# Fitting a nanobody to a mixed surface on ribosomal protein bL25

A surface that mixes oily and charged side chains poses a double problem: a binder must shield the nonpolar groups from water without burying the polar ones unpaired. The site considered here, on the cyanobacterial large ribosomal subunit protein bL25, is of this kind, with phenylalanine, isoleucine and leucine lying among carboxylates and exposed backbone.

Target sequence: MAAPTAQEISNKLEMFERDTTITPRKIRSIGLIPATIYGKHFEPMSIQVNAHDFQLMLQRGIRNFELNGCGKTIEAKVHQLQKVSTKEQVLHAEFLVTGK

Starting nanobody: QVQLQESGGGLVQAGGSLRLSCAASGTLSSSSFMGWYRQAPGKEREFVAAINYDGRTAYADSVKGRFTISRDNAKNTVYLQMNSLKPEDTAVYYCAVLGYIPSDGNSYRYWGQGTQVTVSS

Here is the predicted structure of the unmutated complex.
């Protein structure tokens, strides 16, 4: 019996411009996580991502992401996560650019 | 792609109420949220309220308890019920959508043209 075909587990994650007029606490309350993208020869970007989708992808072991949004497609890996120390809730993520 | 049409603005006395509507045409991503911002003359645009696709909400402290945001997913429409209006609520109110994924595969923020709300003392 063939194992179920593992359809490509999507590593695509929608990103949005970080709105600095909204506090991180309020951003999280509507189900988003603030994040930063940085890298060598890359102008740092402040973004926000869907909390449920991101946390589920992390739970499934995904650490390399294709970030789509803000008019760009950026390949990046999770470099750091800030979490509530006793919970799986992610407060902030840092993505390191991996592609050119 | 996404077009936003605000309605419901107008002139109202302090203590009164108005209900703003914003209808979005086009396809919204499952990660999208819709919201309202406002800009008074000579001031920077400020956040008022937002609602995520799954119905979670956030409000600016200055409007919490007085304003209520809601959405009708079947109509792709967001509403802002504004009660107990004050003169300082006078502004142009802009609808915004964040998270539209169009044919180019990228997500953008879109703004409406704005609707004037004027609260007289």
């Amino acid at each position: 019996m063939a194992a179920p075909t593992a359809q490509e587990i999507s590593n695509k994650l929608e990103m949005f411009e970080r709105d600095t007029t909204i506090t991180p606490r309020k951003i999280r309350s509507i189900g988003l996580i603030p994040a930063t993208i940085y890298g060598k020869h890359f102008e740092p970007m402040s973004i926000q991502v869907n909390a449920h989708d991101f946390q589920l992808m992390l739970q499934r072991g995904i650490r390399n992401f294709e970030l789509n949004g803000c008019g760009k497609t950026i390949e990046a890996k999770v470099h750091q996560l800030q979490k509530v120390s006793t919970k799986e809730q992610v407060l902030h993520a840092e993505f390191l650019v991996t592609g050119k | 792609q996404v077009q936003l049409q605000e309605s419901g603005g107008g002139l109202v006395q302090a203590g009164g109420s108005l209900r703003l509507s914003c209808a979005a045409s086009g396809t919204l991503s499952s990660s999208s949220f819709m919201g309202w911002y406002r800009q008074a003359p000579g001031k920077e645009r400020e956040f008022v309220a937002a609602i995520n696709y799954d119905g979670r909400t956030a409000y600016a402290d200055s409007v919490k308890g007085r304003f209520t945001i809601s959405r009708d997913n079947a109509k792709n429409t967001v509403y802002l019920q504004m009660n107990s209006l004050k003169p300082e609520d006078t502004a142009v109110y802009y609808c915004a959508v964040l998270g539209y994924i169009p044919s180019d595969g990228n997500s953008y923020r879109y703004w409406g043209q704005g609707t004037q709300v004027t609260v007289s003392s």

Residues are numbered sequentially along each chain, not by an antibody scheme. All structures and binding outcomes here come from computation, and none from experiment.

At the start, the nanobody's first binding loop, CDR1, touches the target's Glu14, Phe16, Ile30 and Leu32. CDR2 meets the target's Ile30, while CDR3 reaches its Glu14, Phe16, Asp19 and the loop around Cys70. The framework adds contacts with the target's Asp19, Ile22 and Lys26. Each round makes one or two substitutions in the baseline, the best design so far, and compares the result with it.

## The contacts of CDR1 and CDR2

Round 1 puts alanine in place of the binder's Ser31 and threonine in place of its Arg56, for a large predicted loss. In the baseline, Ser31 in CDR1 rests against the target's Phe16, and Arg56 in CDR2 lies against its Ile30. The substitutions remove a hydroxyl and shorten a long side chain, but the variant has no reliable pose, so their effects cannot be traced. The starting design remains the baseline.

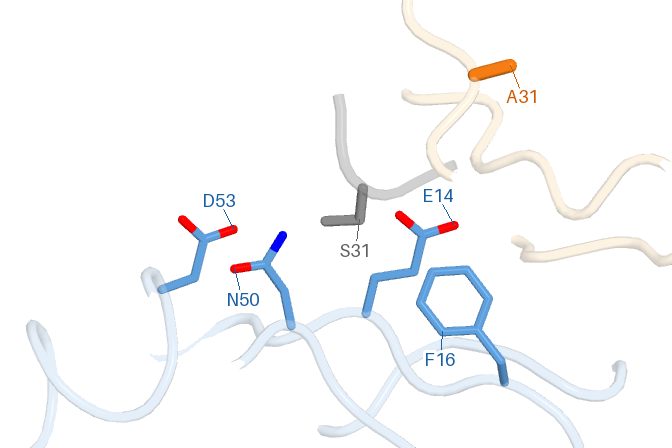
Alanine in place of Ser31, laid onto the earlier pose near the target's Glu14, Phe16, Asn50 and Asp53, with the old side chain gray, the new one orange and target residues blue. Throughout, dashed lines are the polar contacts of just the one model drawn; a bond that most other predictions lack is treated as absent in the text.

Round 2 tries phenylalanine in place of the binder's Ser29 and aspartate in place of its Gly99. The predicted effect is strongly negative. Ser29 donates a hydrogen bond to the target's Glu14, which phenylalanine's ring cannot do. Gly99, in CDR3, grazes the target's Glu14 and Phe16, so aspartate could bring like charges together. Either might explain why the model finds no dependable pose, and neither is kept.

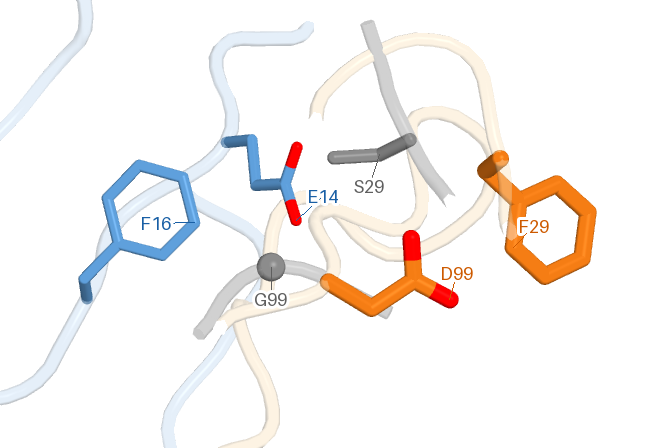
Phenylalanine in place of Ser29 and aspartate in place of Gly99, laid onto the earlier pose beside the target's Glu14 and Phe16.

With glycine in place of Arg56 and proline in place of Arg109, the nanobody of round 3 is far less likely to bind, by the model. The original arginines lie against the target's Ile30 and Asp19, respectively. Glycine loosens a backbone, whereas proline constrains it, and here proline also removes a positive charge near a carboxylate. The pose becomes uncertain, and the pair is dropped.

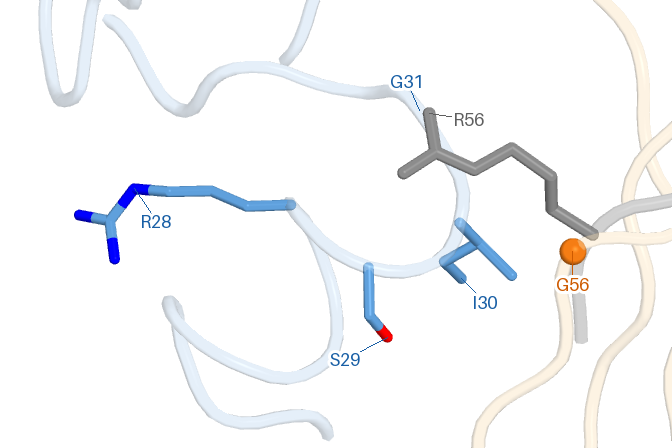
Glycine in place of Arg56, with the target's Arg28, Ser29, Ile30 and Gly31.

## The margins of the Glu14 and Phe16 patch

Round 4 introduces tryptophan in place of Ile101 in CDR3 and gives a poorer predicted binder. The isoleucine only brushes the target's Glu14, and the variant cannot be placed with confidence. The large indole may crowd the loop, though so light a contact offers little evidence. Ile101 stays.

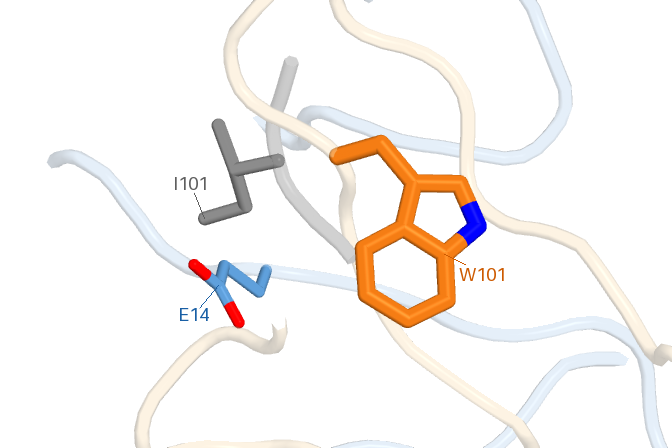
Tryptophan in place of Ile101, near the target's Glu14.

Valine in place of Ser32, in round 5, brings a predicted loss, with no trustworthy pose. This CDR1 serine makes only glancing contact with the target's Phe16, so the contacts do not explain the result. A branched side chain might disturb the loop's own shape. The baseline is unchanged.

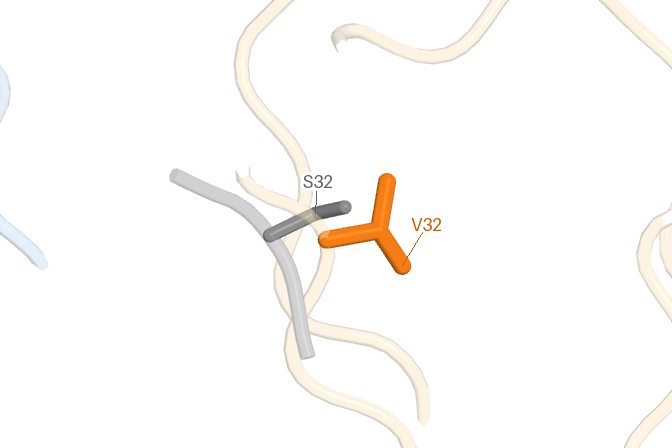
Valine in place of Ser32, with no target residue close enough to be drawn.

Round 6 combines isoleucine in place of the binder's Ser30 with aspartate in place of its Leu98, and the predicted loss is large. Ser30 scarcely reaches the target's Asn50, but Leu98 in CDR3 sits against the target's Phe16. Pressing a carboxylate onto that ring would carry a cost in lost hydration, which makes aspartate the likelier culprit. With two substitutions and no settled pose, that is only an inference. Both are discarded.

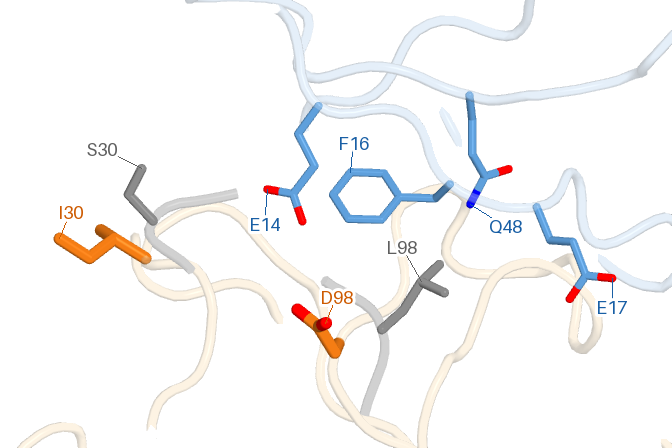
Isoleucine in place of Ser30 and aspartate in place of Leu98, laid onto the earlier pose with the target's Glu14, Phe16, Glu17 and Gln48.

## CDR3 and the target's strands

In round 7, asparagine in place of Asp54 and phenylalanine in place of Tyr100 yield a predicted gain. Position 54, in CDR2, has no lasting target contact before or after. Tyr100 only skims the target's Glu14, whereas Phe100 nestles against its Glu14, Phe16 and Asn68. Elsewhere, the binder's Arg56 now hydrogen-bonds to the backbone of the target's Arg28 and lies against its Ser29, to which the binder's Thr57 makes a backbone hydrogen bond.

Without a hydroxyl to keep hydrated, the ring may settle more closely. Removing a negative charge at position 54 could also help, and the two effects are not separated. Both substitutions enter the baseline.

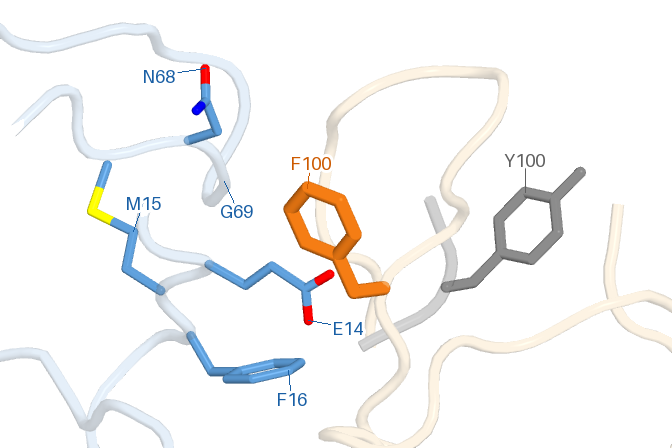
Phenylalanine in place of Tyr100, among the target's Glu14, Met15, Phe16, Asn68 and Gly69.

Round 8 places glutamate in place of Ser107 and produces a much poorer predicted binder. In the current baseline, this serine hydrogen-bonds to the backbone of the target's Met15 and Cys70 and touches its Phe16. Glutamate is longer and charged, and cannot donate a side-chain hydrogen bond. No convincing pose emerges, suggesting a tight niche suited to a small hydroxyl group. Ser107 is retained.

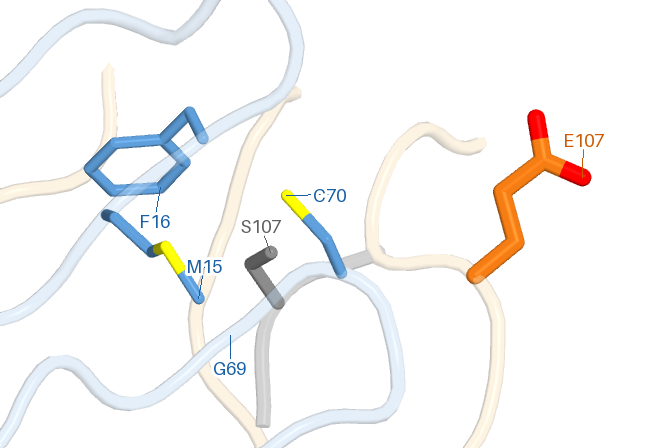
Glutamate in place of Ser107, laid onto the earlier pose by the target's Met15, Phe16, Gly69 and Cys70.

Round 9 brings leucine in place of Gly99 and arginine in place of Gly105, and the predicted effect is positive. Leu99 grazes the target's Phe16 just as glycine does. Gly105 hardly reaches the target's Asn68 and Gly69, but Arg105 forms a salt bridge with its Glu66 and a hydrogen bond with its Asn68. This new reach probably helps, although arginine is not tested alone.

The binder's Phe33 also gains contact with the target's Phe16. In exchange, the binder's Ser29, Ser31 and Asn106 lose their respective contacts with the target's Glu14, Phe16 and Gly71. Both substitutions are carried forward.

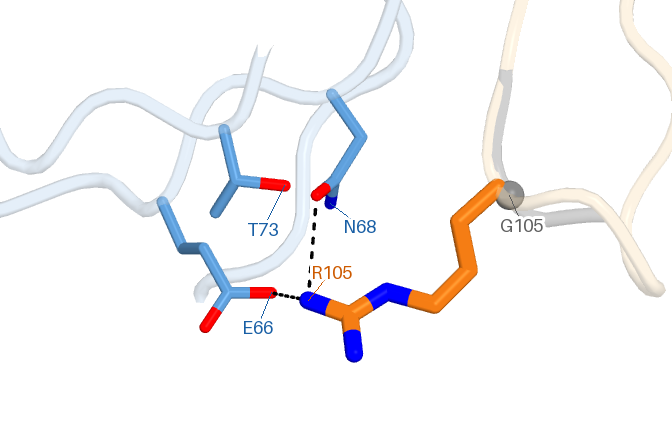
Arginine in place of Gly105, with the target's Glu66, Asn68 and Thr73.

Leucine in place of Phe100 and histidine in place of Arg109 make round 10 a large predicted loss. Leucine remains nonpolar but lacks the flat face that Phe100 presents to the target's Glu14, Phe16 and Asn68. Arg109 now only skirts the target's Glu17, Asp19 and Gln48, though a mostly neutral histidine could weaken the attraction to those acids. The variant's pose is unresolved, and the baseline stands.

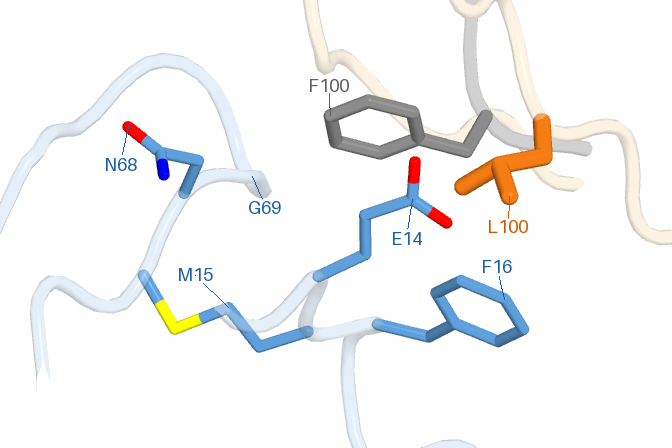
Leucine in place of Phe100, with the target's Glu14, Met15, Phe16, Asn68 and Gly69.

Round 11 tests tyrosine in place of Leu99 with alanine in place of Ser107. By the model, this nanobody is much less likely to bind. Tyrosine adds bulk where leucine just reaches the target's Phe16, and alanine lacks the hydroxyl that serine offers to the backbone of the target's Met15 and Cys70. The absence of a reliable pose fits a need for that hydroxyl, but tyrosine may share the blame. Neither is adopted.

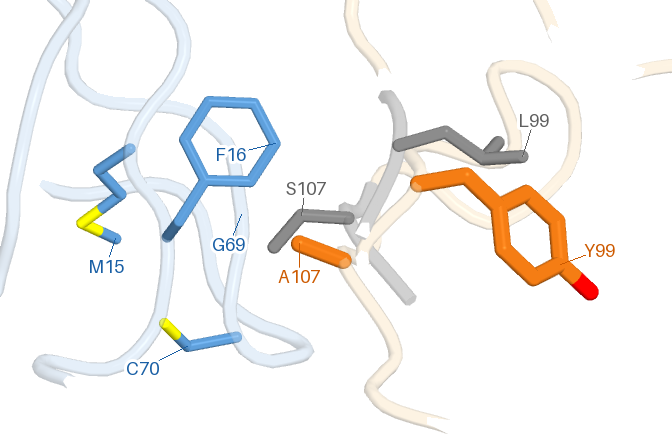
Alanine in place of Ser107 and tyrosine in place of Leu99, with the target's Met15, Phe16, Gly69 and Cys70.

## The loops around Glu14 and the helix edge

For round 12, leucine in place of Ser31, the predicted effect is sharply negative. In this baseline, Ser31 hydrogen-bonds to the target's Glu14. Leucine still touches that residue but offers its carboxylate only hydrocarbon, and the backbone hydrogen bond from the binder's Thr57 to the target's Ser29 also disappears. Covering a charge while removing its partner is a plausible cause. Leucine is set aside.

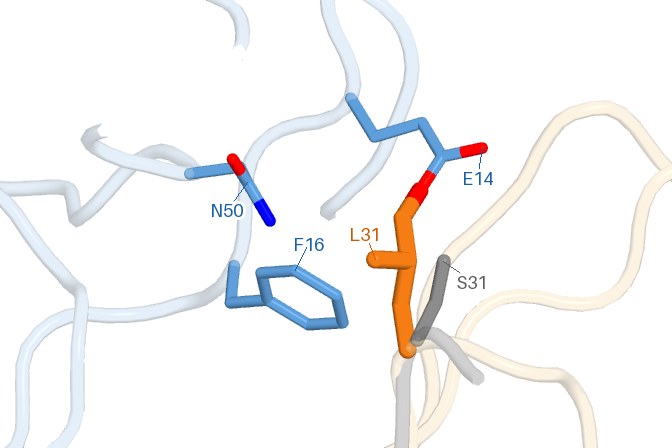
Leucine in place of Ser31, near the target's Glu14, Phe16 and Asn50.

Round 13 pairs tyrosine in place of Ser31 with tyrosine in place of Phe100, and the result is a far poorer predicted binder, without a clear pose. At position 31, a rigid ring would carry the hydroxyl well beyond the spot where serine meets the target's Glu14. At position 100, the hydroxyl returns to a ring seated against the target's Glu14, Phe16 and Asn68. Either could spoil the fit, and the baseline holds.

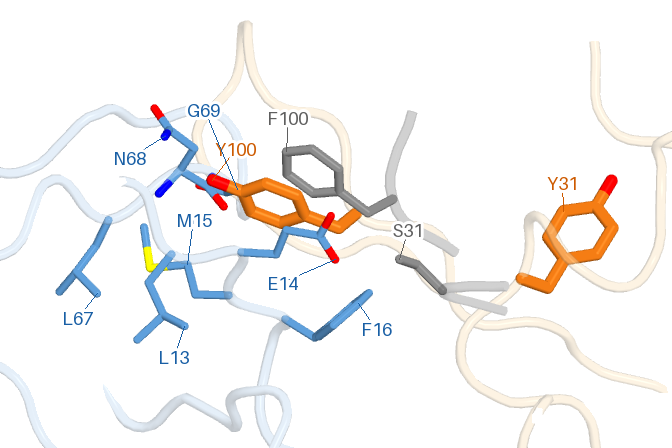
Tyrosine in place of both Phe100 and Ser31, laid onto the earlier pose with the target's Leu13 to Phe16 and Leu67 to Gly69.

A large predicted loss follows valine in place of Asn52 and arginine in place of Phe100 in round 14. Asn52, in CDR2, touches the target's Ile30 and hydrogen-bonds to its backbone, a bond that valine's side chain cannot make. Arginine might pair with the target's Glu14, but it gives up the ring that lies against the target's Phe16. No credible pose distinguishes these effects, and both substitutions are dropped.

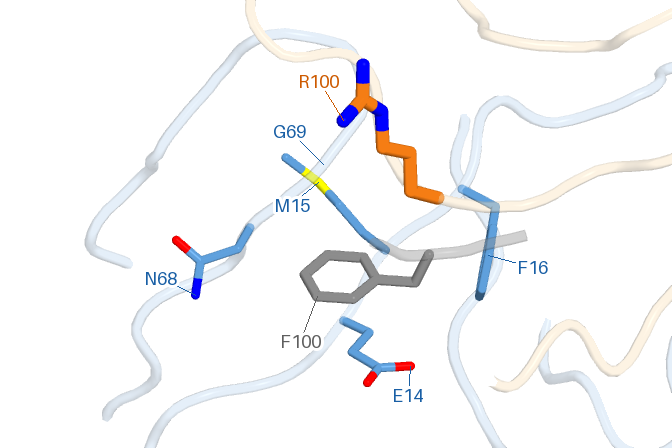
Arginine in place of Phe100, laid onto the earlier pose among the target's Glu14, Met15, Phe16, Asn68 and Gly69.

Round 15 uses tyrosine in place of Ser31 together with tyrosine in place of Arg105. The predicted effect is strongly negative, and the pose is uncertain. Both original residues engage target carboxylates, Ser31 at Glu14 and Arg105 at Glu66, and Arg105 also bonds to the target's Asn68. Tyrosine cannot reproduce the salt bridge. Because Tyr31 also appears in round 13, however, it could account for much of both losses. The baseline is kept.

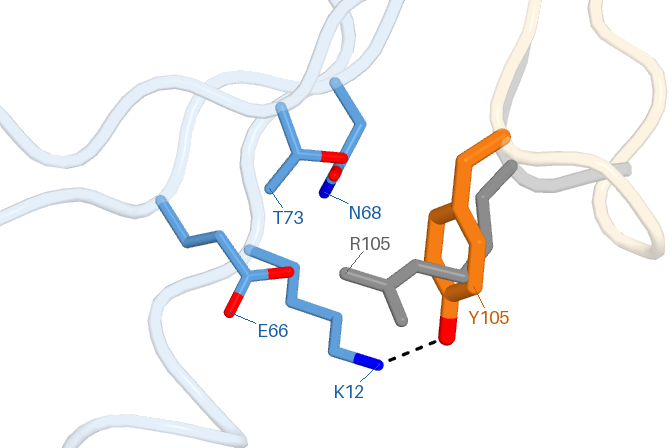
Tyrosine in place of Arg105, with the target's Lys12, Glu66, Asn68 and Thr73.

With arginine in place of Ser31, round 16 gives a better predicted binder. Serine's hydrogen bond to the target's Glu14 gives way to salt bridges with both Glu14 and the target's Asp53, and the binder's Tyr53 gains a hydrogen bond to the target's Asn50. This substitution stands alone, so the credit is its own. Set beside leucine, it suggests that the position accepts a larger side chain when that chain is flexible and complements the nearby charges. Arg31 joins the baseline.

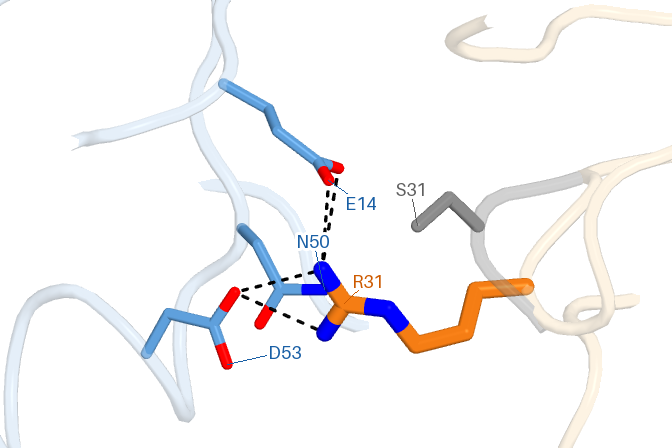
Arginine in place of Ser31, with the target's Glu14, Asn50 and Asp53.

Round 17 sets asparagine in place of Arg56, and predicted binding is essentially unchanged. Arginine hydrogen-bonds to the backbone of the target's Arg28 and Ser29 and rests on the latter, while asparagine merely brushes the target's Ser29 and Ile30. The bond between the binder's Tyr53 and the target's Asn50 is also lost. These contacts seem to add little overall, which cautions against blaming rounds 1 and 3 on the removal of Arg56 alone. The baseline keeps its arginine.

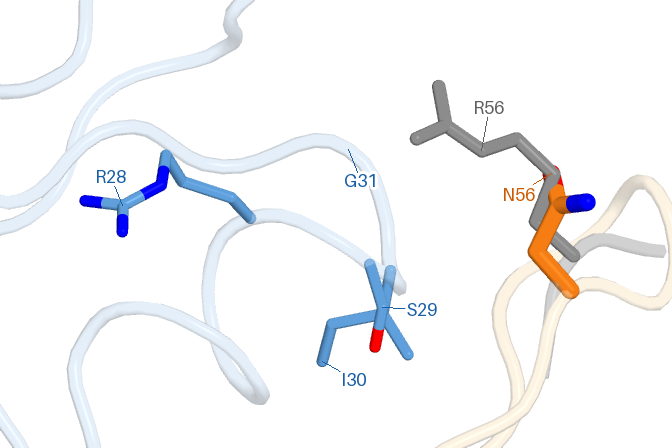
Asparagine in place of Arg56, beside the target's Arg28, Ser29, Ile30 and Gly31.

## The assembled interface

The best design is that of round 16, which carries Arg31, Asn54, Leu99, Phe100 and Arg105. It is a far better predicted binder than the starting nanobody, and its interface is modelled with confidence.

Final nanobody: QVQLQESGGGLVQAGGSLRLSCAASGTLSSRSFMGWYRQAPGKEREFVAAINYNGRTAYADSVKGRFTISRDNAKNTVYLQMNSLKPEDTAVYYCAVLLFIPSDRNSYRYWGQGTQVTVSS

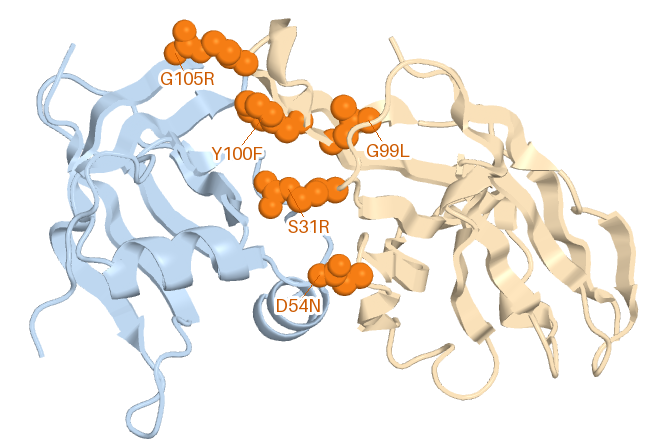
The final complex, with the target pale blue, the binder pale orange and the side chains that differ from the start shown as orange spheres.

The predictions favor a nonpolar center with matched polar partners around it. The binder's Phe33, Leu98 and Phe100 gather on the target's Phe16, with Phe33 also covering the target's Ile30 and Leu32. At the edges, the models favor long, positive side chains: Arg31 for the target's Glu14 and Asp53, and Arg105 for its Glu66. The binder's Arg109 likewise pairs with the target's Asp19.

Exposed target backbone is met by small polar residues, Ser107 at the target's Met15 and Cys70 and Asn52 at its Ile30. The framework's Tyr37, Phe47 and Asp61 meet the target's Asp19, Ile22 and Lys26, though their importance is untested. Position 56 tolerates asparagine as well as arginine.

The clearest things to avoid, by the models, are leucine at position 31 and glutamate at 107, followed by tryptophan at 101 and valine at 32. Paired substitutions argue more tentatively against acids at 98 and 99, tyrosine at 31, and replacing Phe100. Overall, the predictions favor covering the target's Phe16 with nonpolar groups while giving its nearby carboxylates and backbone the polar partners they need.